# Designing an antibody Fv against a Flexivirga FAD-binding FR-type domain-containing protein

Target sequence: MTADAQTTLSVTVEPQGLLSRLGAQPVVRVDSREHPARWGEPVTLAVQPGDHRAKAFYRYRGSKREIAPAGRTIAVGAGEHVRLVARVDGDDGAPTLRRV

Starting Fv, numbered sequentially along each chain: VH: QVQLQQSDAELVKPGASVKISCKASGYTEDYGLMHWVKQKPEQGLEWIGYIDMDFGFIKYNEKFKGKATLTADKSSSTAYMQLNSLTSEDSAVYFCKMQPPYYWGQGTTLTVSS VL: DIVMTQSQKFMSTSLGNRVSVTCKASQNVYKAVAWFQQKPGQSPKTLIYSASKRQSGVPDRFTGSGSGTDFTLTINNVQSEDLAEYFCQQSATGRYTFGGGTKLEIK

Here is the predicted structure of the unmutated complex.
Amino acid sequence: MTADAQTTLSVTVEPQGLLSRLGAQPVVRVDSREHPARWGEPVTLAVQPGDHRAKAFYRYRGSKREIAPAGRTIAVGAGEHVRLVARVDGDDGAPTLRRV
Amino acid sequence: QVQLQQSDAELVKPGASVKISCKASGYTEDYGLMHWVKQKPEQGLEWIGYIDMDFGFIKYNEKFKGKATLTADKSSSTAYMQLNSLTSEDSAVYFCKMQPPYYWGQGTTLTVSS
Amino acid sequence: DIVMTQSQKFMSTSLGNRVSVTCKASQNVYKAVAWFQQKPGQSPKTLIYSASKRQSGVPDRFTGSGSGTDFTLTINNVQSEDLAEYFCQQSATGRYTFGGGTKLEIK
């Protein structure tokens, strides 16, 4: 029996030192609700079992523009702890949101 | 508030195909999963599948694999459902529904007449 | 598939009364349940999601409760515009299933 019966979805936006110094703020959105994020720190949410949409991006202060958005649909099973990691400044182009 | 506007009612012959549209409009930055639901007269609601309009992930109810094909055009904020090889059993009202936010389209009536 | 059972197909009540619509899941769906209202000739409208969370714009006289297998939609102070059919739905397994519906009549 796991000690951890709560169903969770967590999203971590990989640290990006240059973007952080330039005032870029990471954002995590799950099921159309934005959640405060910090570079490298997981955003962990209790969710119901089922399908969820997760998206990560960054913004500069004072702008509404979503930069480097990466998103996916992910199924979260009952009692499962799903962890996603976003890379929003890909040197090869597209940002990513991967399950780890 | 998101509004979902579906295409007009269709009257078609058995064996044909039809493509039903669902256009999302209103104030929103993201779409959720666009679901399609079938409702026959005097019967309950039946889930067909969904499409993630932004990222293209699709899930079907096994009963509707081969019957329904879901697509989306993100640039026009429009989801589509194509129904193939129509029979009288396909006559129903078809709804699109966003999840989240949890809004429904007005429905599209499909009549397959012999 | 998870079967969602609404054992009462019809219910009658009077204005101002309190009614409860019930829904039973064939297995544990936690709180992954939504409630919809469908007025005659209209498309469904979402009232409740996650068992107890009210959708934006829904009057607070609509409340949802329950977890696991037993769920209830409660309508307080029933109004004439509440004449509708009410459906539950589970979303816990990703194979979304609906209850058979409960038609509420107002005398």
């Amino acid at each position: 029996m796991t000690a951890d019966a709560q169903t969770t979805l967590s999203v971590t936006v990989e640290p990006q030192g240059l973007l952080s110094r330039l005032g870029a703020q990471p954002v995590v959105r799950v099921d159309s609700r934005e959640h405060p994020a910090r570079w490298g720190e997981p955003v962990t949410l209790a969710v119901q079992p089922g399908d969820h949409r997760a998206k990560a991006f960054y913004r500069y202060r004072g702008s509404k523009r979503e930069i480097a958005p990466a998103g996916r649909t992910i199924a979260v099973g009952a009692g499962e702890h799903v962890r996603l990691v976003a890379r929003v400044d890909g040197d090869d182009g597209a940002p990513t949101l991967r399950r780890v | 508030q998101v509004q979902l506007q579906q295409s007009d009612a269709e009257l078609v012959k058995p064996g044909a195909s039809v493509k039903i549209s669902c256009k999302a409009s209103g104030y929103t930055e993201d779409y959720g999963l666009m679901h399609w639901v079938k409702q026959k007269p005097e019967q309950g609601l039946e889930w067909i599948g969904y499409i993630d309009m932004d990222f293209g992930f699709i899930k079907y109810n096994e009963k509707f694999k081969g019957k329904a094909t879901l697509t989306a055009d993100k640039s026009s904020s429009t989801a589509y459902m194509q129904l193939n090889s129509l029979t009288s059993e396909d006559s129903a009202v078809y709804f699109c529904k966003m999840q989240p936010p949890y809004y429904w389209g007005q429905g599209t009536t499909l009549t397959v007449s012999s | 598939d998870i079967v969602m059972t609404q054992s009462q197909k019809f219910m009658s009540t009077s204005l101002g009364n309190r009614v409860s619509v019930t829904c039973k899941a064939s297995q544990n769906v936690y709180k992954a349940v939504a409630w919809f209202q469908q007025k005659p000739g209209q498309s469904p409208k979402t009232l409740i999601y996650s068992a107890s969370k009210r959708q934006s714009g829904v009057p607070d006289r609509f409340t949802g409760s329950g977890s696991g297998t037993d769920f209830t939609l409660t309508i307080n102070n029933v109004q004439s515009e509440d004449l509708a059919e009410y459906f539950c739905q589970q979303s816990a397994t990703g194979r979304y299933t609906f209850g058979g519906g409960t038609k509420l009549e107002i005398k």

All structures here are computed, and every effect on binding is a prediction drawn from them rather than a measurement.

## Heavy-chain D30E and L33F

With heavy-chain D30E and L33F, both in CDR-H1, predicted binding deteriorates relative to the starting design, which remains the template for further edits. D30 packs against target R29 and K55 and forms salt bridges with both. The longer E30 keeps R29 but exchanges K55 for R53. L33 rests on target R53 and T73, and F33 extends that contact to D51 and H52. Meanwhile, heavy-chain Y50 loses its packing on target T73, and heavy-chain F55 on target A70. The ring may crowd its neighbours, but this variant cannot separate the two edits.

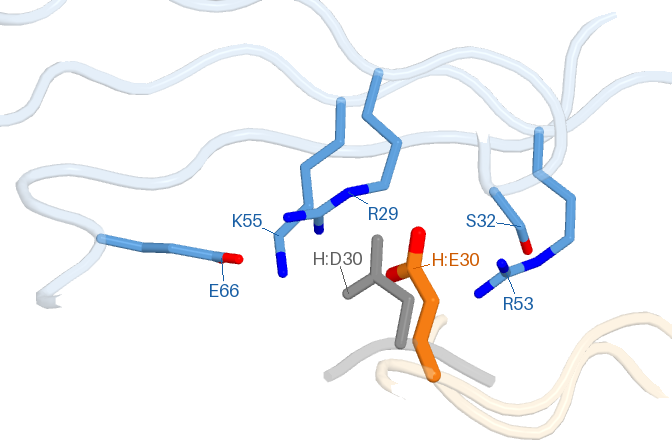
Heavy-chain D30E near target R29, R53, K55 and E66, with the old side chain in gray, the new one in orange and target residues in blue. In every panel, a dashed line is a polar contact in that particular model; the description keeps to bonds found in a majority of the models.

## Heavy-chain D54Q and light-chain Y96N

Against the template, heavy-chain D54Q with light-chain Y96N likely loses on binding by a wide margin. D54, in CDR-H2, forms a salt bridge with target R53, while Y96, in CDR-L3, hydrogen-bonds to target D51. Glutamine removes the charge, and asparagine has much less reach than tyrosine. The variant cannot be placed reliably on the target, and either edit could be responsible.

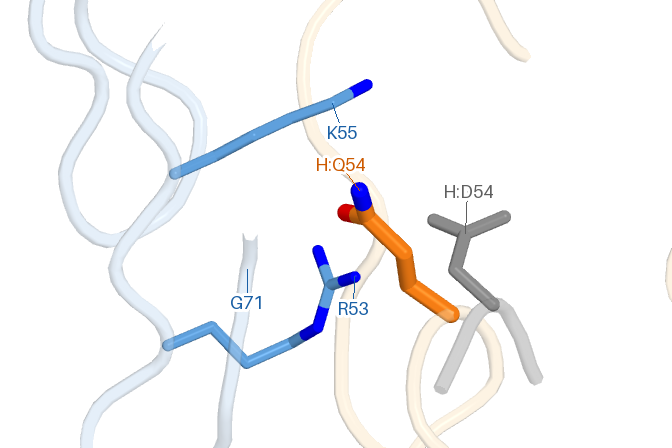
Heavy-chain D54Q laid onto the template's pose, near target R53, K55 and G71.

## Light-chain Y96F

If light-chain Y96F is made alone, the template is expected to be much the better binder. Phenylalanine keeps the ring and lacks only the hydroxyl that can donate a hydrogen bond to target D51, yet no dependable pose emerges. Since the asparagine variant also fared badly, the position appears to need a donor held at the full length of a tyrosine.

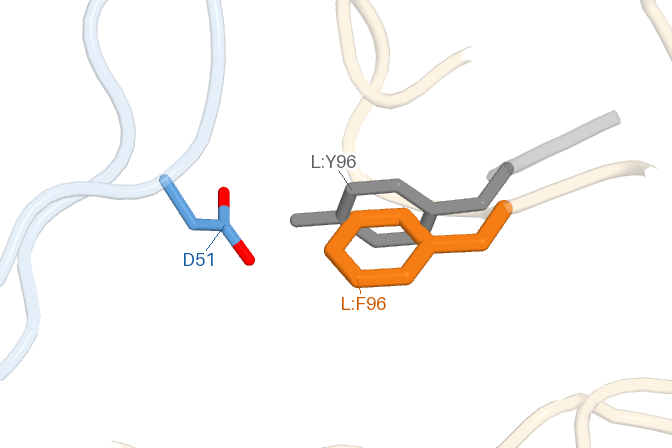
Light-chain Y96F beside target D51.

## Heavy-chain D54Q

Modelling suggests that heavy-chain D54Q alone severely hinders recognition of the target. Glutamine can still form hydrogen bonds, but it cannot reproduce the salt bridge to target R53, and the binding mode becomes uncertain. The negative charge probably matters, although the side chain also grows longer. Each edit of the earlier D54Q and Y96N pair is therefore associated with a large predicted loss when that position alone is altered.

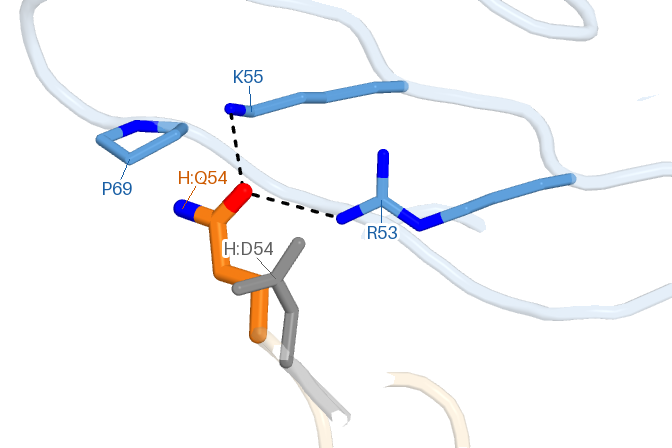
Heavy-chain D54Q near target R53, K55 and P69.

## Heavy-chain L33F and light-chain G94N

The variant with heavy-chain L33F and light-chain G94N falls far short of the template in predicted binding. L33 packs on target R53 and T73, whereas G94, in CDR-L3, only grazes target D51. No trustworthy pose is available to show the new contacts. Both edits add bulk near D51, and losing glycine may also restrict the loop's backbone, but their contributions cannot be separated.

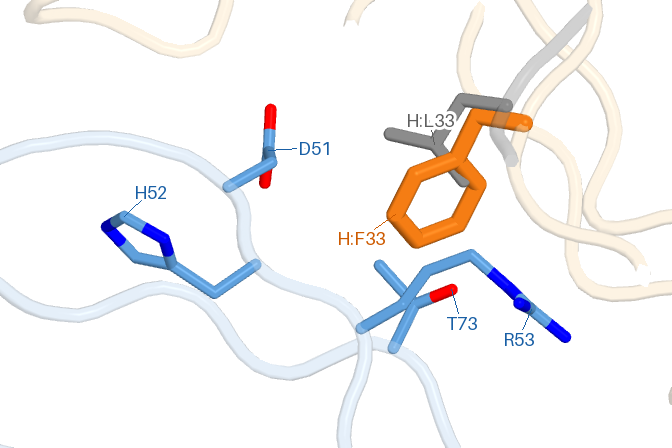
Heavy-chain L33F laid onto the template's pose, near target D51, H52, R53 and T73.

## Heavy-chain D52E and F55N

With heavy-chain D52E and F55N in CDR-H2, computed binding declines relative to the template. D52 packs against target R53, forms a salt bridge with it and hydrogen-bonds to target T73. F55 lies across target K55, A70 and G71. The variant adopts a different pose, in which E52 pairs with target R99 and N55 only brushes that residue. Lengthening a well-placed acid and removing an aromatic surface could each undermine the original arrangement.

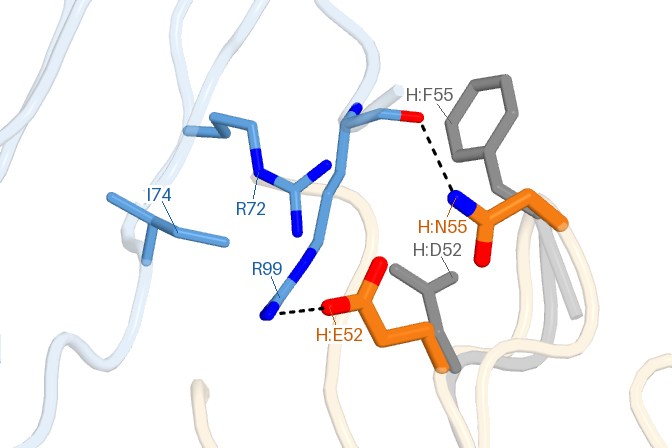
Heavy-chain D52E and F55N near target R72, I74 and R99, with the template laid onto the variant's pose.

## Light-chain Y30I and A92F

Against the template, light-chain Y30I with A92F likely loses heavily on binding. Y30, in CDR-L1, packs on the target loop residues P49 and A78. A92, in CDR-L3, forms a backbone-to-backbone hydrogen bond with target G50. The modelling settles on no convincing pose. Isoleucine may cover proline less well than a flat ring does, or phenylalanine may obstruct the close approach of the two backbones.

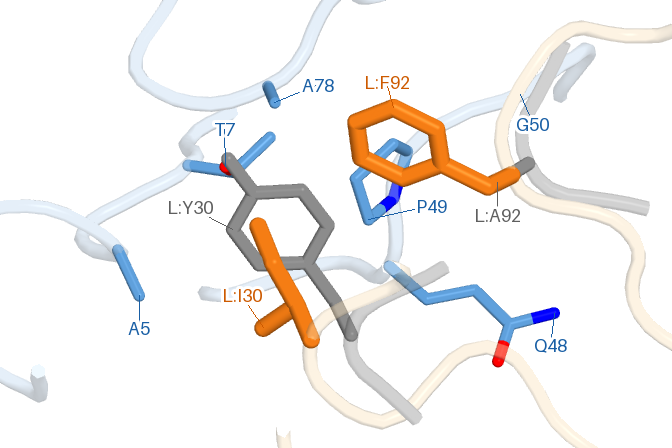
Light-chain Y30I and A92F near target Q48, P49, G50 and A78.

## Heavy-chain L33E

If heavy-chain L33E goes ahead, the template is predicted to remain by far the stronger binder. An acid might seem a natural partner for target R53, but the variant has no reliable pose. Glutamate replaces leucine's nonpolar packing on R53 and T73 with a charge near target D51 and heavy-chain D52, where repulsion and the cost of shedding water could outweigh any attraction. Together with the phenylalanine variants, this suggests a preference for a medium-sized nonpolar residue.

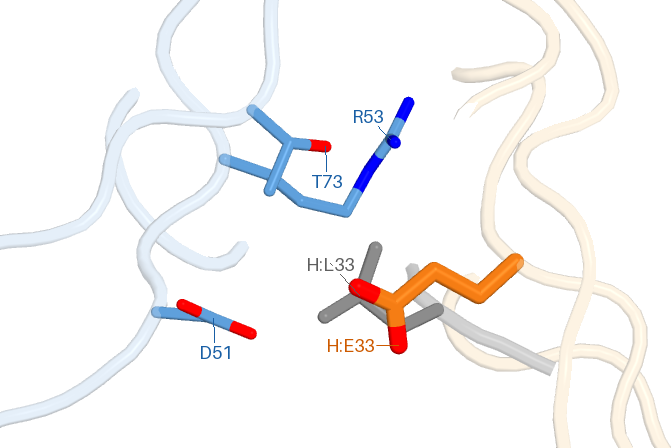
Heavy-chain L33E near target D51, R53 and T73.

## Light-chain A32Y

The calculations suggest that light-chain A32Y strongly impairs recognition of the target. A32, in CDR-L1, makes only glancing contact with target Q48 and P49, and the tyrosine variant cannot be positioned with confidence. A lightly touching residue does not necessarily mark an empty pocket, and there may be too little room here for an aromatic ring.

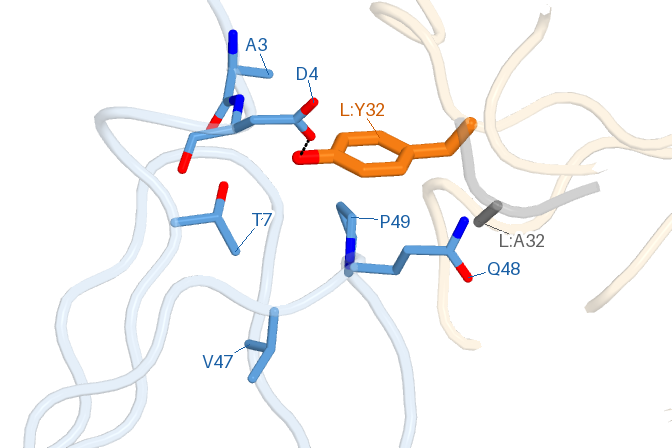
Light-chain A32Y near target V47, Q48 and P49.

## Heavy-chain D30E and P100E

The variant with heavy-chain D30E and P100E outperforms the template in predicted binding. Whereas D30 forms salt bridges with target R29 and K55, E30 reaches R53 as well, though it no longer packs closely on the first two. P100, in CDR-H3, packs on target D31, but E100 finds no steady partner. Heavy-chain Y31 also loses its backbone hydrogen bond to target R53.

Glutamate's longer reach across these basic strand residues is a plausible source of the gain. However, D30E also appeared in the less favorable variant with L33F, where it lacked the K55 bridge, and replacing proline may alter CDR-H3. Neither edit can take sole credit, and both pass into the new template.

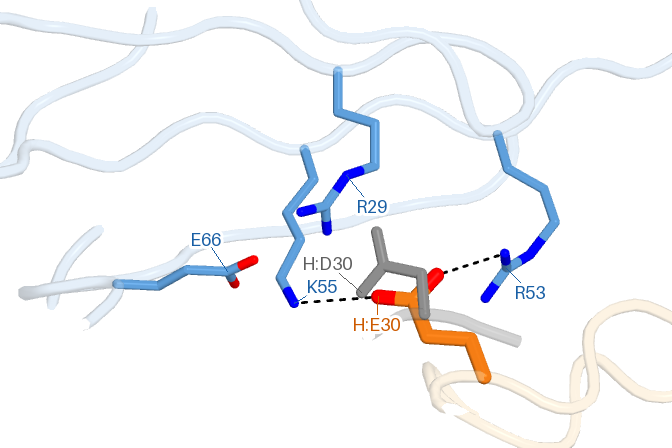
Heavy-chain D30E near target R29, R53, K55 and E66.

## Light-chain K31N

With light-chain K31N, predicted binding holds about steady. K31, in CDR-L1, makes a backbone hydrogen bond to target Q48, and N31 also hydrogen-bonds to Q48. Lysine's positive charge thus seems dispensable while that link survives. The template retains K31.

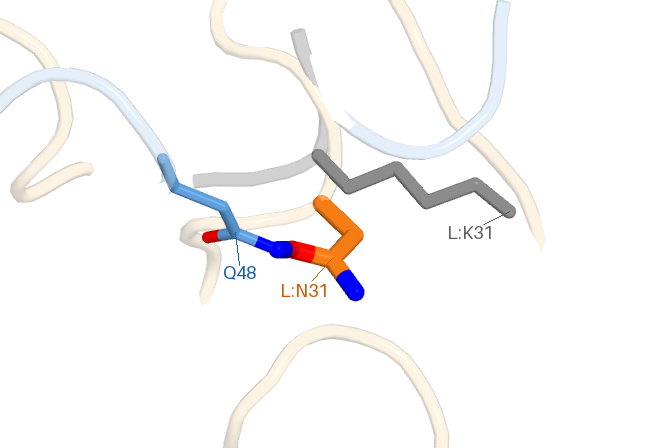
Light-chain K31N beside target Q48.

## Heavy-chain Y50F and D54F

Against the template, heavy-chain Y50F with D54F likely suffers a large loss of binding. F50, in CDR-H2, preserves tyrosine's packing on target D51 and T73 but loses the hydrogen bond to D51. F54 only skims target R53, where aspartate formed a salt bridge. The pose shifts, so that heavy-chain E30 loses its bridge to target R29, heavy-chain F57 leaves target R72, and heavy-chain E100 approaches the like-charged target D31. The result agrees with D54Q in suggesting that position 54 needs its acid, but the separate cost of Y50F is unknown.

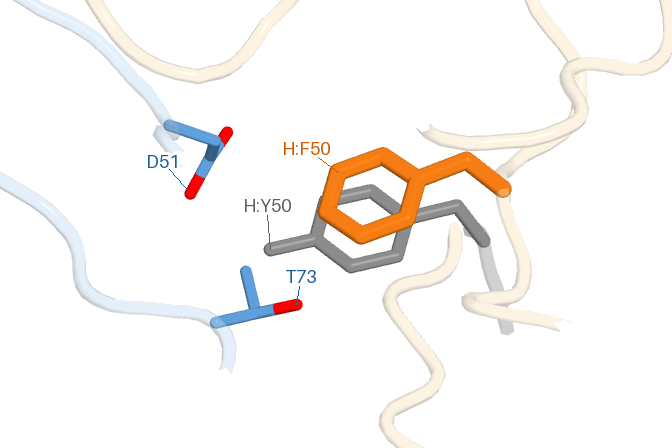
Heavy-chain Y50F beside target D51 and T73.

## Heavy-chain F57A

If heavy-chain F57A is introduced, the variant is expected to outperform the template as a binder. F57, in CDR-H2, packs on target R72 and T73, while alanine keeps only T73. Across the interface, light-chain A92 gains packing on target P49. Removing the ring may let the Fv settle more comfortably against the target loop, although the local contacts alone do not explain the gain. F57A joins the template.

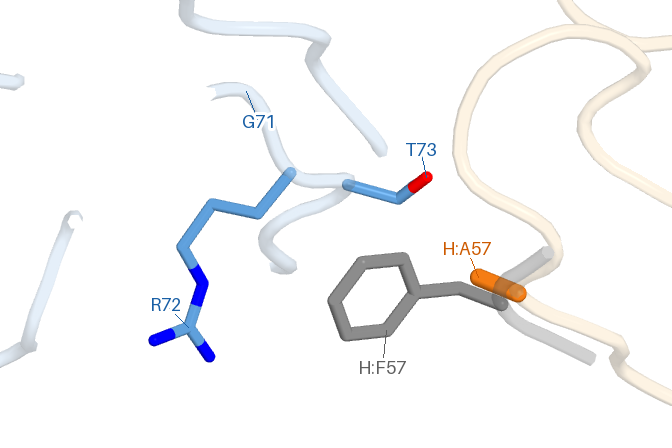
Heavy-chain F57A near target G71, R72 and T73.

## Light-chain A32V

The model suggests that light-chain A32V leaves recognition of the target about unchanged. Valine packs on target Q48, which alanine scarcely reaches. In exchange, light-chain K31 loses its backbone hydrogen bond to Q48, light-chain A92 lifts off target P49, and heavy-chain A57 lifts off target T73. These changes appear to cancel. The position seems to accept a little extra bulk, though not a tyrosine, and the template keeps A32.

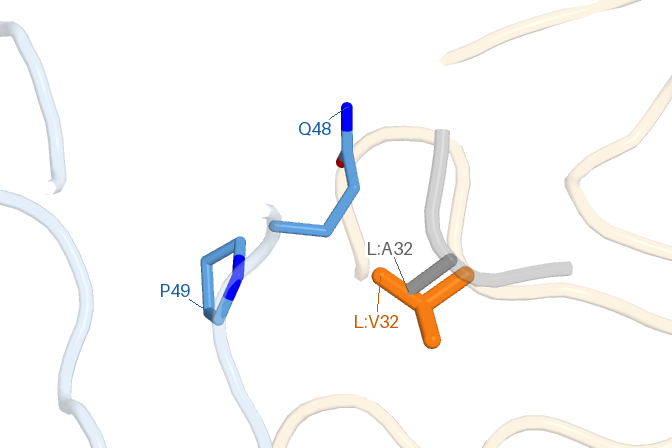
Light-chain A32V beside target Q48 and P49.

## Light-chain K31N and S91G

The variant with light-chain K31N and S91G greatly underperforms the template in computed binding. N31 now makes only slight contact with target Q48, in place of lysine's backbone hydrogen bond. Position 91, in CDR-L3, grazes target P49 and G50 as either serine or glycine, but light-chain A92 loses its packing on P49. Because K31N was neutral on the previous template, suspicion falls on S91G or the combination. Glycine may loosen the loop, since the direct contacts of position 91 do not account for so large an effect.

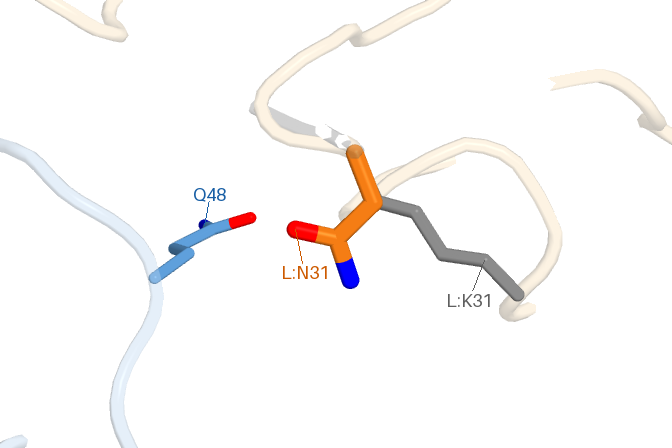
Light-chain K31N next to target Q48.

## Heavy-chain L33F and light-chain A32V

With heavy-chain L33F and light-chain A32V, predicted binding deteriorates, and the template stands. L33 packs on target R53 in this template, and F33 spreads onto D51 and T73 as well. V32 again packs on target Q48, and light-chain A92 again loses target P49. As A32V alone was neutral on the same template, L33F is the likelier cause. Every variant carrying it fares worse despite the broader contact seen wherever a pose is available, which is consistent with crowding.

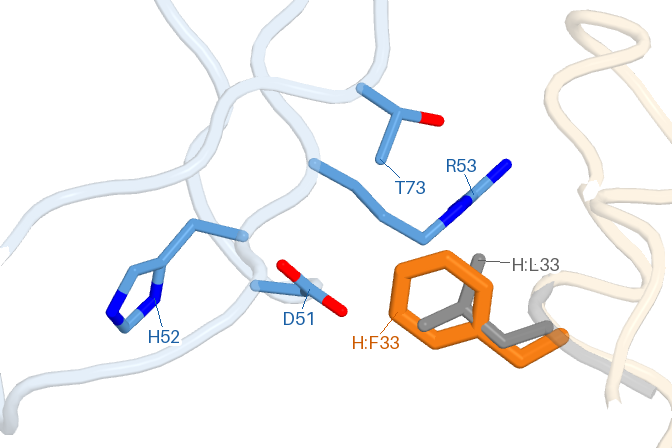
Heavy-chain L33F near target D51, H52, R53 and T73.

## The resulting design and what the target favors

The best design carries heavy-chain D30E, F57A and P100E, with the light chain unchanged. It is predicted to bind far better than the starting Fv, and its modelled interface is moderately confident.

Its sequence is: VH: QVQLQQSDAELVKPGASVKISCKASGYTEEYGLMHWVKQKPEQGLEWIGYIDMDFGAIKYNEKFKGKATLTADKSSSTAYMQLNSLTSEDSAVYFCKMQEPYYWGQGTTLTVSS VL: DIVMTQSQKFMSTSLGNRVSVTCKASQNVYKAVAWFQQKPGQSPKTLIYSASKRQSGVPDRFTGSGSGTDFTLTINNVQSEDLAEYFCQQSATGRYTFGGGTKLEIK

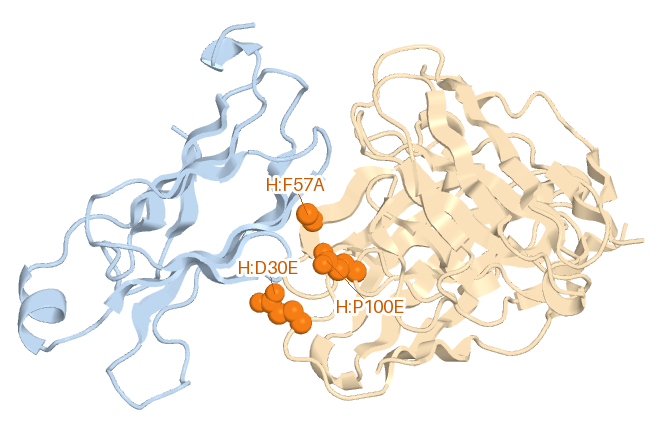
The whole final complex, with the target in pale blue, the binder in pale orange and the side chains that differ from the start as orange spheres.

The predictions favor acids facing target R29, R53 and K55. Heavy-chain E30 spans these residues, heavy-chain E29 pairs with R29, and heavy-chain D52 and D54 engage R53. Both glutamates nevertheless lie near the like-charged target E66. Target D51 calls for donors and a positive charge, supplied by light-chain Y96 and heavy-chain Y50 and K59. The evidence is most direct for the acid at heavy-chain 54 and the hydroxyl at light-chain 96.

Around these polar contacts, the predictions favor closely fitted packing. The heavy chain does best with leucine at 33 and alanine at 57, and retains the F55 ring against target R53, K55, G71 and R72. On the target loop from Q48 to G50, the light chain retains an aromatic Y30, a hydrogen bond from position 31, small residues at 32 and 92, and serine at 91, although several of these were changed only in pairs.

The changes to avoid are removing the charge of heavy-chain D54 or the hydroxyl of light-chain Y96, placing a ring or an acid at heavy-chain 33, and putting a large side chain at light-chain 32. In these models, well-placed polar groups and an uncrowded fit count for more than added contact.